The target was a DUF6881 domain-containing protein from Streptomyces: MRYWKVRWHHEFAEEPIAIYSEIGPDDYETRRVEEFGDGRLGWADQDREHGGTSLAYTEFGDIEEVREQPEFSALVITEREFDAVWRRAVESS

The starting design was an antibody Fv, with VH and VL each numbered sequentially: VH: QVQLVQSGAEVKKPGASVKVSCKAFGYSSAIPLSHWVRQAPGQGLEWVGWINIIRGKTNYAQKFQGRVTMTRDTSISTAYMELSRLRSDDTAVYYCARIFWTSNRFNIWGQGTMVTVSS VL: DIQMTQSPSSVSASVGDRVTIACRASESRRNSLNWYQQRPGKAPQLLIYAASNLYSGVPSRFSGSGSGTDFTLTINSLQPEDFATYYCQQAYKVPFTFGGGTKLEIK

Backbone model:
């Protein structure tokens, strides 16, 4: 399992400003939390979706490819860090 | 603001190939997936496939497998869709659409490219 | 593939009317359904995502509802600029599939 936090620098009100991903061994996302500019959290797993958030439908690839795009700032995070934001998202729904 | 500009209309004979381009302007480098959707005259929307602009990976609808090829040139922020062995029922407007990172909604569309296949 | 059935195929209505368009998915999945407006000679434009979320800049007379397999788009006070064709799209998994469209004619 790999865990990413991707900050997305933009001015679109309806797009997330941070995307947290749990990425499985097959390189596909298995859980996601999206943070919006107003603090709202959307979330999804393989069975459930909340707040307009859904899982990716393509593999994630190399985090360095994301970092090369000027609109994004991407970090590898821990499972503990991901689980903290996941619990907050699910409990606030 | 992101804008997608497609190549001009094409008239082709059956059996030929066509290659449509889709160039992105603005901060389009942040949008790695380029989807292609077509619309025959008077008909609905039909998904053709996608290309990941960064990685070059493709996914095609089964109907087009073996006839469609999607490519890109990252140096000019351009995606391409080539359809071979054209038939009269390939006559359609071909749209490119970009999706924000790992999203599933098409909020940015090109203007469309009319491809007419006639003998 | 998820099949999308959209009804009616066309509707004729007056300015000020309330119009409702239905969309049905062949599989009960989620709220991953989008609505698009396509004006004549133009590319489609996103109206509603995730069944009920209004996209930025879309007038509040548009609303979406439903979940699972059954979804609706509602226009509460039809305006002349709403003359267009409307498409639903399942957005849960590729291949993304569209409803057959609903052509809205305004008198």
């Amino acid at each position: 399992m790999r865990y990413w936090k991707v900050r997305w620098h933009h001015e679109f009100a309806e797009e997330p400003i941070a995307i947290y991903s749990e990425i499985g061994p097959d390189d596909y996302e298995t859980r996601r939390v999206e943070e919006f500019g107003d603090g709202r959290l959307g979330w999804a797993d393989q069975d459930r979706e909340h707040g307009g958030t859904s899982l990716a439908y393509t593999e994630f690839g190399d985090i360095e490819e994301v970092r090369e795009q000027p609109e994004f700032s991407a970090l590898v995070i821990t499972e503990r860090e991901f689980d903290a934001v996941w619990r907050r998202a699910v409990e606030s729904s | 603001q992101v804008q997608l500009v497609q190549s001009g209309a094409e008239v082709k004979k059956p059996g030929a190939s066509v290659k449509v381009s889709c160039k992105a302007f603005g901060y389009s480098s942040a949008i790695p997936l380029s989807h292609w959707v077509r619309q025959a005259p008077g008909q609905g929307l039909e998904w053709v496939g996608w290309i990941n602009i960064i990685r070059g990976k493709t996914n095609y609808a089964q109907k087009f497998q073996g006839r469609v090829t999607m490519t890109r040139d990252t140096s000019i922020s351009t995606a391409y869709m080539e359809l071979s062995r054209l038939r009269s029922d390939d006559t359609a407007v071909y749209y490119c659409a970009r999706i924000f990172w790992t999203s599933n909604r098409f909020n940015i569309w090109g203007q469309g490219t009319m491809v007419t296949v006639s003998s | 593939d998820i099949q999308m059935t959209q009804s009616p195929s066309s509707v004729s209505a007056s300015v000020g009317d309330r119009v409702t368009i239905a969309c049905r998915a062949s599989e009960s999945r989620r709220n991953s359904l989008n609505w698009y407006q396509q004006r004549p000679g133009k590319a489609p434009q996103l109206l509603i995502y995730a069944a009920s979320n209004l996209y930025s800049g879309v007038p509040s007379r548009f609303s979406g509802s439903g979940s699972g397999t059954d979804f609706t788009l509602t226009i509460n006070s039809l305006q002349p600029e709403d003359f267009a064709t409307y498409y639903c799209q399942q957005a849960y998994k590729v291949p993304f599939t569209f409803g057959g469209g609903t052509k809205l004619e305004i008198k």

Every structure and reported effect came from a computed prediction of the interface, not from measurement.

## Mutant 1: VH 100 and 105

VH F100→P/R105→Y gave a large predicted loss, so the starting sequence remained the working design. Both positions lay in CDR-H3. The phenylalanine had nestled against target W8, F12 and E15, whereas proline only grazed E15. The arginine had formed a salt bridge with that same glutamate, and tyrosine found no lasting partner. Either edit could have been responsible.

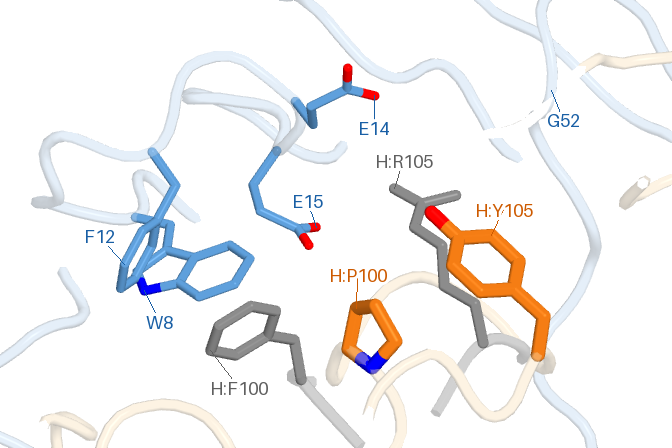
VH F100→P/R105→Y, with old side chains in gray, new ones in orange, and target residues including W8, F12 and E15 in blue. Only one of the repeated predictions is pictured each time, with dashes for its possible hydrogen bonds; some don't hold up in repeat predictions, and the text doesn't count them.

## Mutant 2: VH 32 and VL 53

With VH P32→Y/VL N53→Y, predicted binding improved, and both edits entered the working design. In CDR-L2, asparagine had only brushed target G52, while tyrosine lay against G51. Glycine leaves the backbone exposed, which can suit a flat ring. VH 32, in CDR-H1, made no stable contact before or after, though removing a proline might have altered the loop.

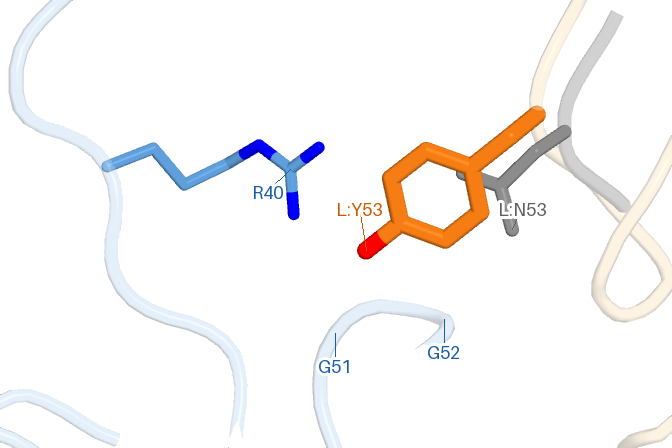
VL N53→Y beside target R40, G51 and G52.

## Mutant 3: VH 27 and 57

VH Y27→A/K57→M left predicted binding essentially unchanged and was not kept. Alanine gave up the CDR-H1 tyrosine's contact with target E71. In CDR-H2, methionine still rested on target E59, but without lysine's salt bridge. Apparently neither interaction was essential, perhaps because water competes well for exposed charges.

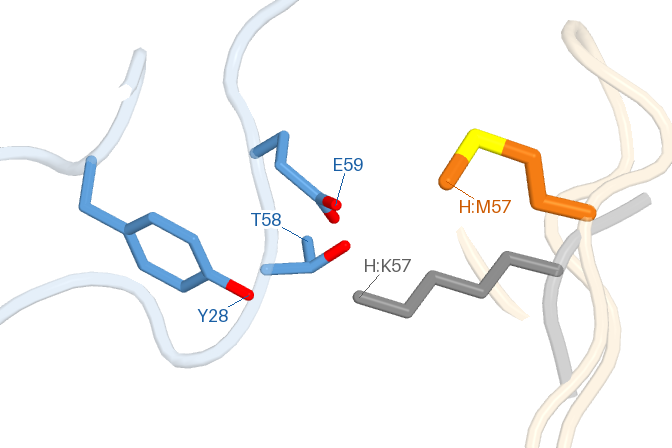
VH K57→M near target Y28, T58 and E59.

## Mutant 4: VH 54 and 105

The modelled interface was no better or worse for VH I54→T/R105→Y, and the working design stood. Threonine in CDR-H2 settled against target E65, which isoleucine had hardly reached. At VH 105, a hydrogen bond to target E15 replaced both the salt bridge and a hydrogen bond to the E14 backbone. Think back to the first mutant: the same tyrosine was tolerated here, making VH F100→P the likelier cause of that loss.

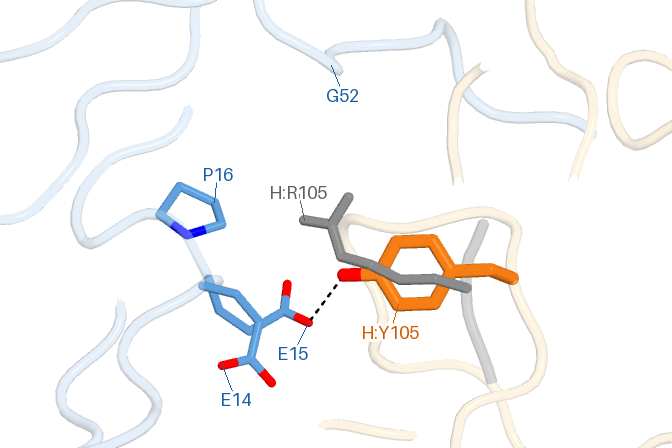
VH R105→Y with target E14, E15 and P16.

## Mutant 5: VL 49 and 96

Predicted binding was reduced by VL Y49→K/F96→N, and the pair was dropped. At framework position 49, packing against target E14 gave way to a hydrogen bond with its backbone. In CDR-L3, asparagine still met target Y57, but presumably offered it less than an aromatic ring had. Elsewhere, VH L33 lost contact with target Y57, and the salt bridge from VL R30 to target E49 broke.

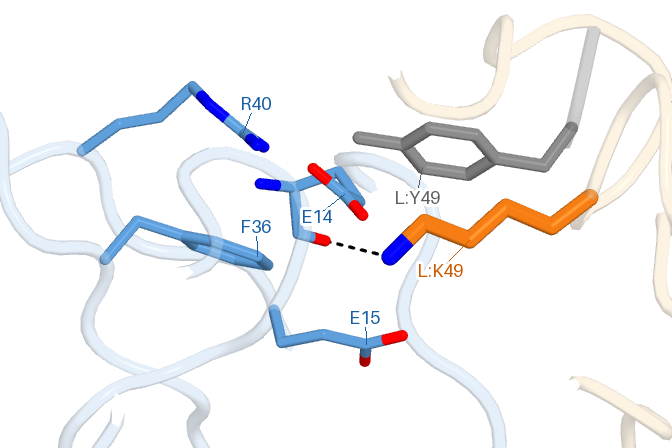
VL Y49→K among target E14, E15, F36 and R40.

## Mutant 6: VH 107 and VL 31

VH N107→Q/VL N31→L brought a predicted gain and was carried forward. The longer amide in CDR-H3 preserved a hydrogen bond to target E15. The clearer change was in CDR-L1, where VL L31 and S32 both gained backbone hydrogen bonds to target E49, although VL R30 lost its salt bridge there. Leucine may have helped by repositioning the main chain, but neither edit was tested alone.

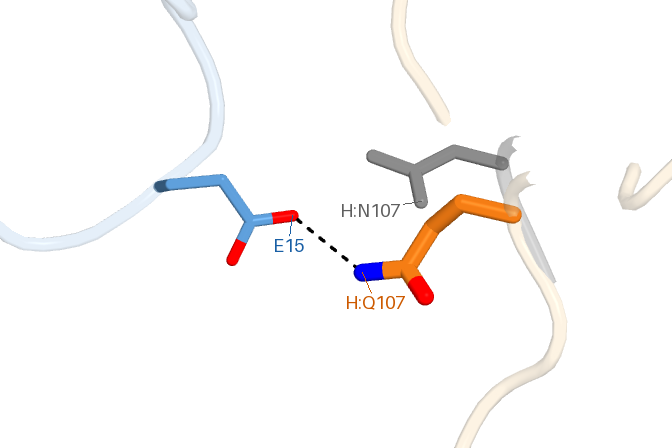
VH N107→Q next to target E15.

## Mutant 7: VH 32 and 104, VL 94

The modelled interface deteriorated with VH Y32→I/VH N104→D/VL V94→L, and none was retained. The contacts did not explain this. VH 32 still touched target Q69, VH 104 kept its hydrogen bond to target S54, and both VH 104 and VL 94 stayed against target Y57. One possibility was that aspartate's charge suited this acidic target poorly.

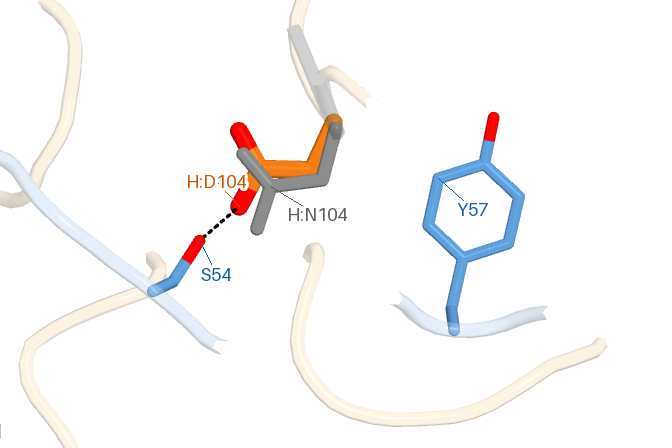
VH N104→D alongside target S54 and Y57.

## Mutant 8: VH 100 and VL 49

VH F100→D/VL Y49→H sharply reduced predicted binding and was discarded. Histidine preserved the framework contact with target G52. Aspartate, however, only skimmed target W8, where phenylalanine had engaged W8, F12 and E15. A short acid was probably a poor match for two aromatic rings and a glutamate. VH H35 also let go of target Y57, and VH Q107 lost its hydrogen bond to target E15.

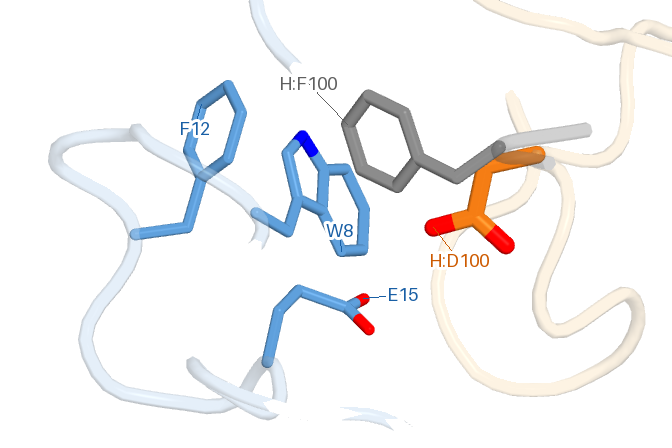
VH F100→D with target W8, F12 and E15.

## Mutant 9: VH 33 and 100

Next came VH L33→V/F100→H, a large predicted loss that left the working design as it was. Valine maintained the CDR-H1 contact with target Y57. Histidine held on to target W8 but not F12 or E15, and VH R55 stopped packing against target E65. If position 100 was the cause, being aromatic was not enough, and phenylalanine's size and hydrophobicity mattered too.

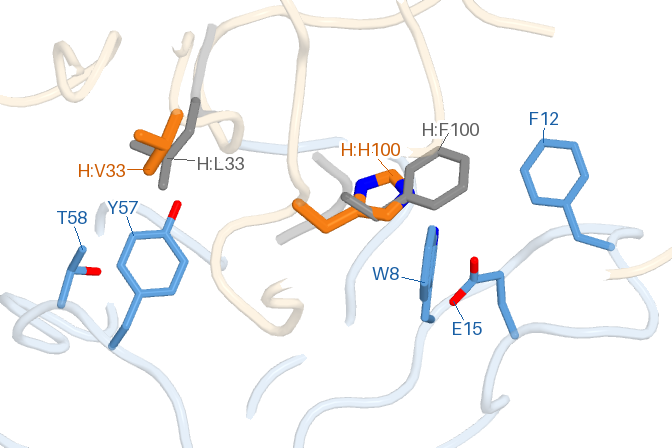
VH L33→V/F100→H near target W8, F12, E15 and Y57.

## Mutant 10: VH 33 and 101

Predicted binding stayed about level with VH L33→F/W101→F, which was not adopted. Position 33 shifted its contact from target Y57 to T58. In CDR-H3, tryptophan had lain against target W4, V6, F60 and V66, while phenylalanine met V66 and F72. This hydrophobic patch seemed able to accept a smaller ring, at least alongside the larger residue at VH 33.

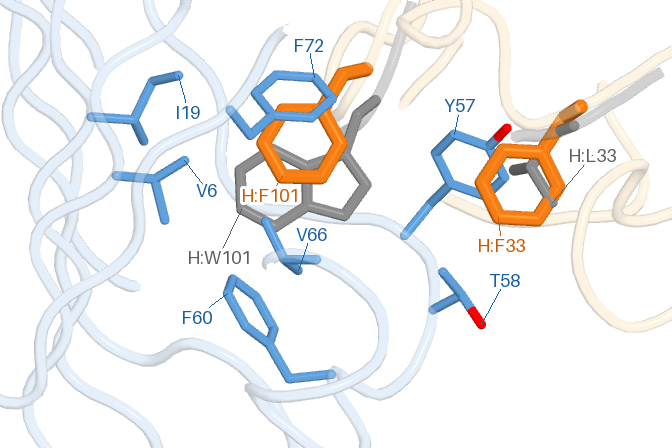
VH L33→F/W101→F amid target V6, Y57, T58, F60, V66 and F72.

## Mutant 11: VH 30, VL 53 and 96

VH A30→T/VL Y53→N/VL F96→W produced a predicted loss and was set aside. Threonine kept the backbone hydrogen bond to target E71, but leaned on E71 instead of F72. Tryptophan still contacted target Y57. Restoring asparagine at VL 53 removed the packing on target G51 and G52 and a hydrogen bond to the G51 backbone. That made it a plausible contributor, consistent with mutant 2.

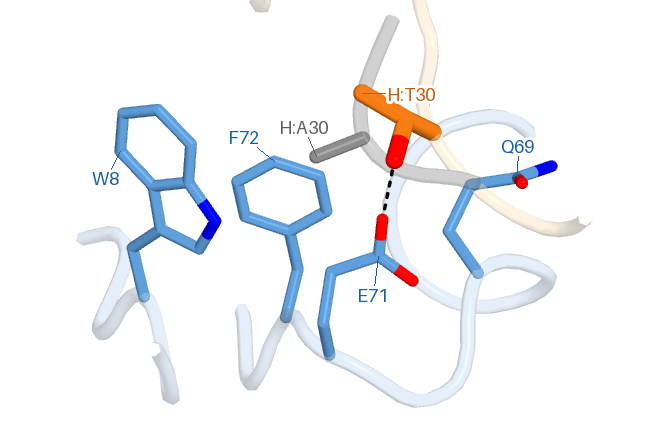
VH A30→T beside target W8, Q69, E71 and F72.

## Mutant 12: VH 101 and 102, VL 96

With VH W101→L/VH T102→E/VL F96→I, the modelled interface deteriorated greatly, and the edits went no further. Leucine found hydrophobic partners in target W8, I19 and F72. Threonine had hydrogen-bonded to target R32 through both backbone and side chain, and glutamate lost both bonds. Notice that the opposite charge produced no salt bridge, perhaps because the longer side chain did not fit. Isoleucine, meanwhile, scarcely reached target Y57.

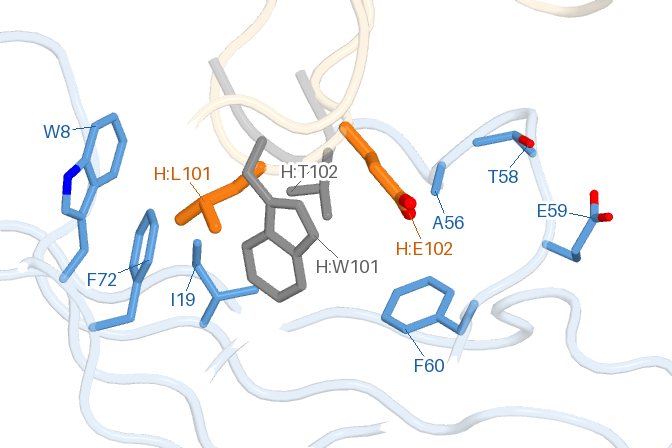
VH W101→L/T102→E with target W8, I19, A56, F60 and F72.

## Mutant 13: VL 29 and 32

VL R29→I/S32→E reduced predicted binding and was not kept. The CDR-L1 arginine had made only a glancing contact with target D47, and isoleucine made none that lasted. The likelier problem was at position 32, where serine's hydrogen bonds to target E49 were replaced by a glutamate pressed against it, bringing negative charges together. VH W50 also lost contact with target T58.

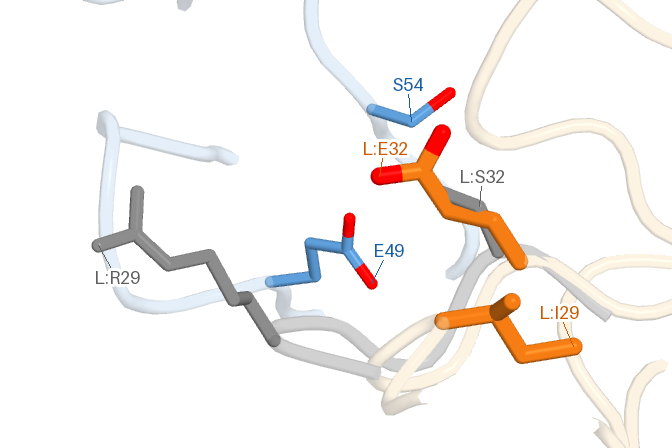
VL R29→I/S32→E near target E49 and S54.

## Mutant 14: VH 100 and VL 53

For VH F100→S/VL Y53→H, the result was a predicted loss, and the working design stayed. Histidine still covered target G51 and G52, with its hydrogen bond moving to the G52 backbone. Serine was apparently too small to engage target W8, F12 or E15, and VH H35 again parted from target Y57. New contacts elsewhere, including VL A91 against target Y57, may have made this loss milder than the others involving VH 100.

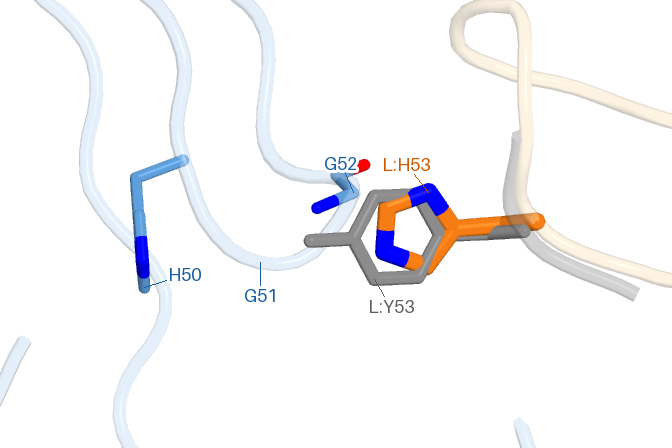
VL Y53→H alongside target H50, G51 and G52.

## Mutant 15: VL 30 and 56

VL R30→N/S56→R made little difference to predicted binding and was left behind. Asparagine surrendered the arginine's contacts with target Q46, including a hydrogen bond to its backbone, and only grazed E49. In CDR-L2, the new arginine lay against target E14 more fully than serine had, without forming a salt bridge. The effects may have been small, or may have cancelled.

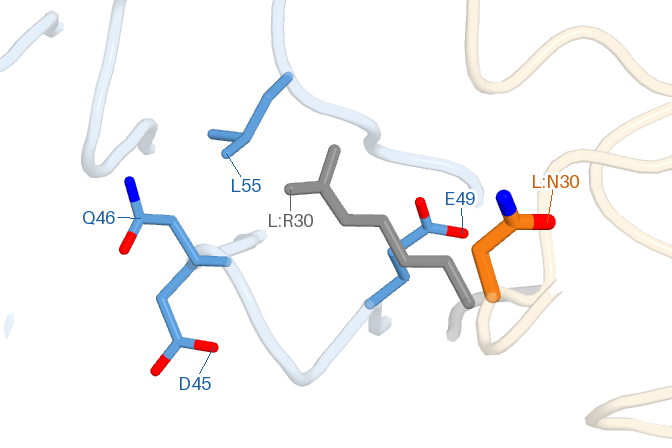
VL R30→N among target D45, Q46, E49 and L55.

## Mutant 16: VH 27 and VL 56

After VH Y27→Q/VL S56→N, predicted binding was effectively unchanged, and so was the working design. VH 27 exchanged a faint contact with target H9 for equally faint ones with F12 and E71, while asparagine settled on target E14. Each position had now tolerated two different replacements, suggesting that neither carried much of the interface.

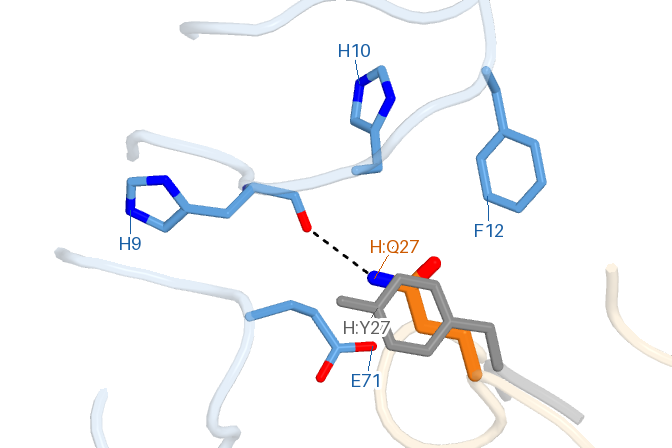
VH Y27→Q with target H9, H10, F12 and E71.

## Mutant 17: VH 31 and 99

The modelled interface improved with VH I31→L/I99→V, which became the working design. Direct contacts gave no explanation: position 31 had no stable partner, and position 99 only brushed target Y57, both before and after. Nearby, though, VH S28 and S29 gained hydrogen bonds to target E71, and S29 came to rest on target Q69. These conservative edits may have adjusted the antibody's internal packing and so moved CDR-H1.

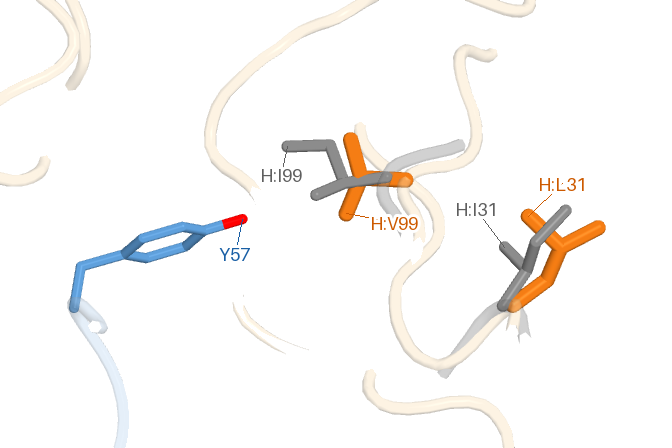
VH I31→L/I99→V shown with target Y57.

## Mutant 18: VH 54, VL 32 and 92

VH I54→T/VL S32→N/VL Y92→L yielded a predicted gain, and all three edits were kept. Asparagine lost serine's backbone hydrogen bond to target E49, but its side chain both bonded to and packed against that glutamate. A neutral amide plausibly fitted where the acid in mutant 13 had not. VH T54 and VL L92 only lightly touched target E65 and E49, respectively.

Elsewhere, VH W50 gained packing on target Y57, VH K57 met target E59, and VL R30 bonded to the target D47 backbone, while VH S28 and S29 lost hydrogen bonds to target E71. With so much shifting, no single edit could take the credit.

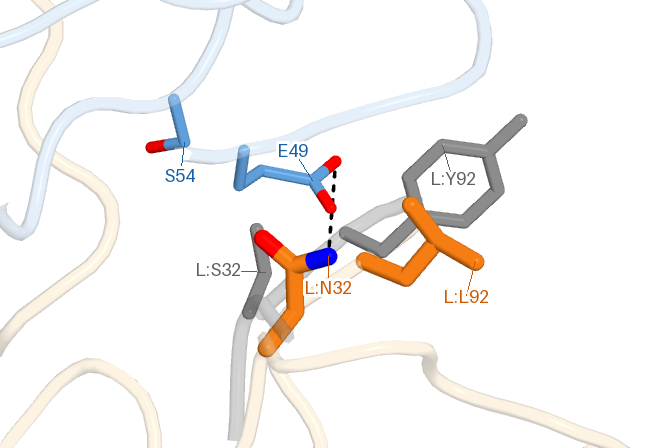
VL S32→N/Y92→L beside target E49 and S54.

## The resulting design

Mutant 18 was the best design overall, a large predicted gain over the start: VH: QVQLVQSGAEVKKPGASVKVSCKAFGYSSALYLSHWVRQAPGQGLEWVGWINITRGKTNYAQKFQGRVTMTRDTSISTAYMELSRLRSDDTAVYYCARVFWTSNRFQIWGQGTMVTVSS VL: DIQMTQSPSSVSASVGDRVTIACRASESRRLNLNWYQQRPGKAPQLLIYAASYLYSGVPSRFSGSGSGTDFTLTINSLQPEDFATYYCQQALKVPFTFGGGTKLEIK

It carried VH I31→L/P32→Y/I54→T/I99→V/N107→Q and VL N31→L/S32→N/N53→Y/Y92→L, and its interface was predicted with confidence.

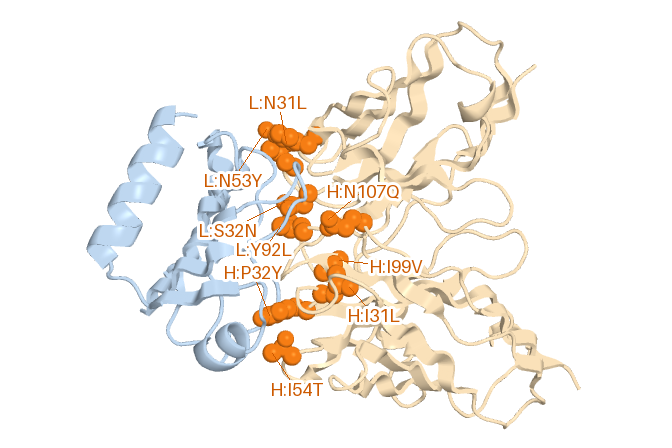
The whole final complex, with the target in pale blue, the binder in pale orange, and side chains that differ from the start as orange spheres.

So what did this target want from a binder? Above all, the predictions favored phenylalanine at VH 100, against target W8, F12 and E15. They also favored an aromatic residue at VH 101 for the patch around target V66 and F72, threonine at VH 102 to hydrogen-bond with target R32, and a neutral amide at VH 104 by target S54. The best design kept VH H35 and VL F96 against target Y57, laid VL Y53 across target G51 and G52, and offered target E49 a neutral hydrogen-bond donor at VL 32. There appeared to be more freedom at VH 27, 57 and 105 and VL 30 and 56, even where a salt bridge was given up.

Because the edits came in groups, these preferences remained inferences. Within that limit, the predictions argued against proline or smaller polar residues at VH 100, against replacing VL F96, and against adding acids at VH 100, 102 or 104 or at VL 32, facing a target surface already rich in negative charge.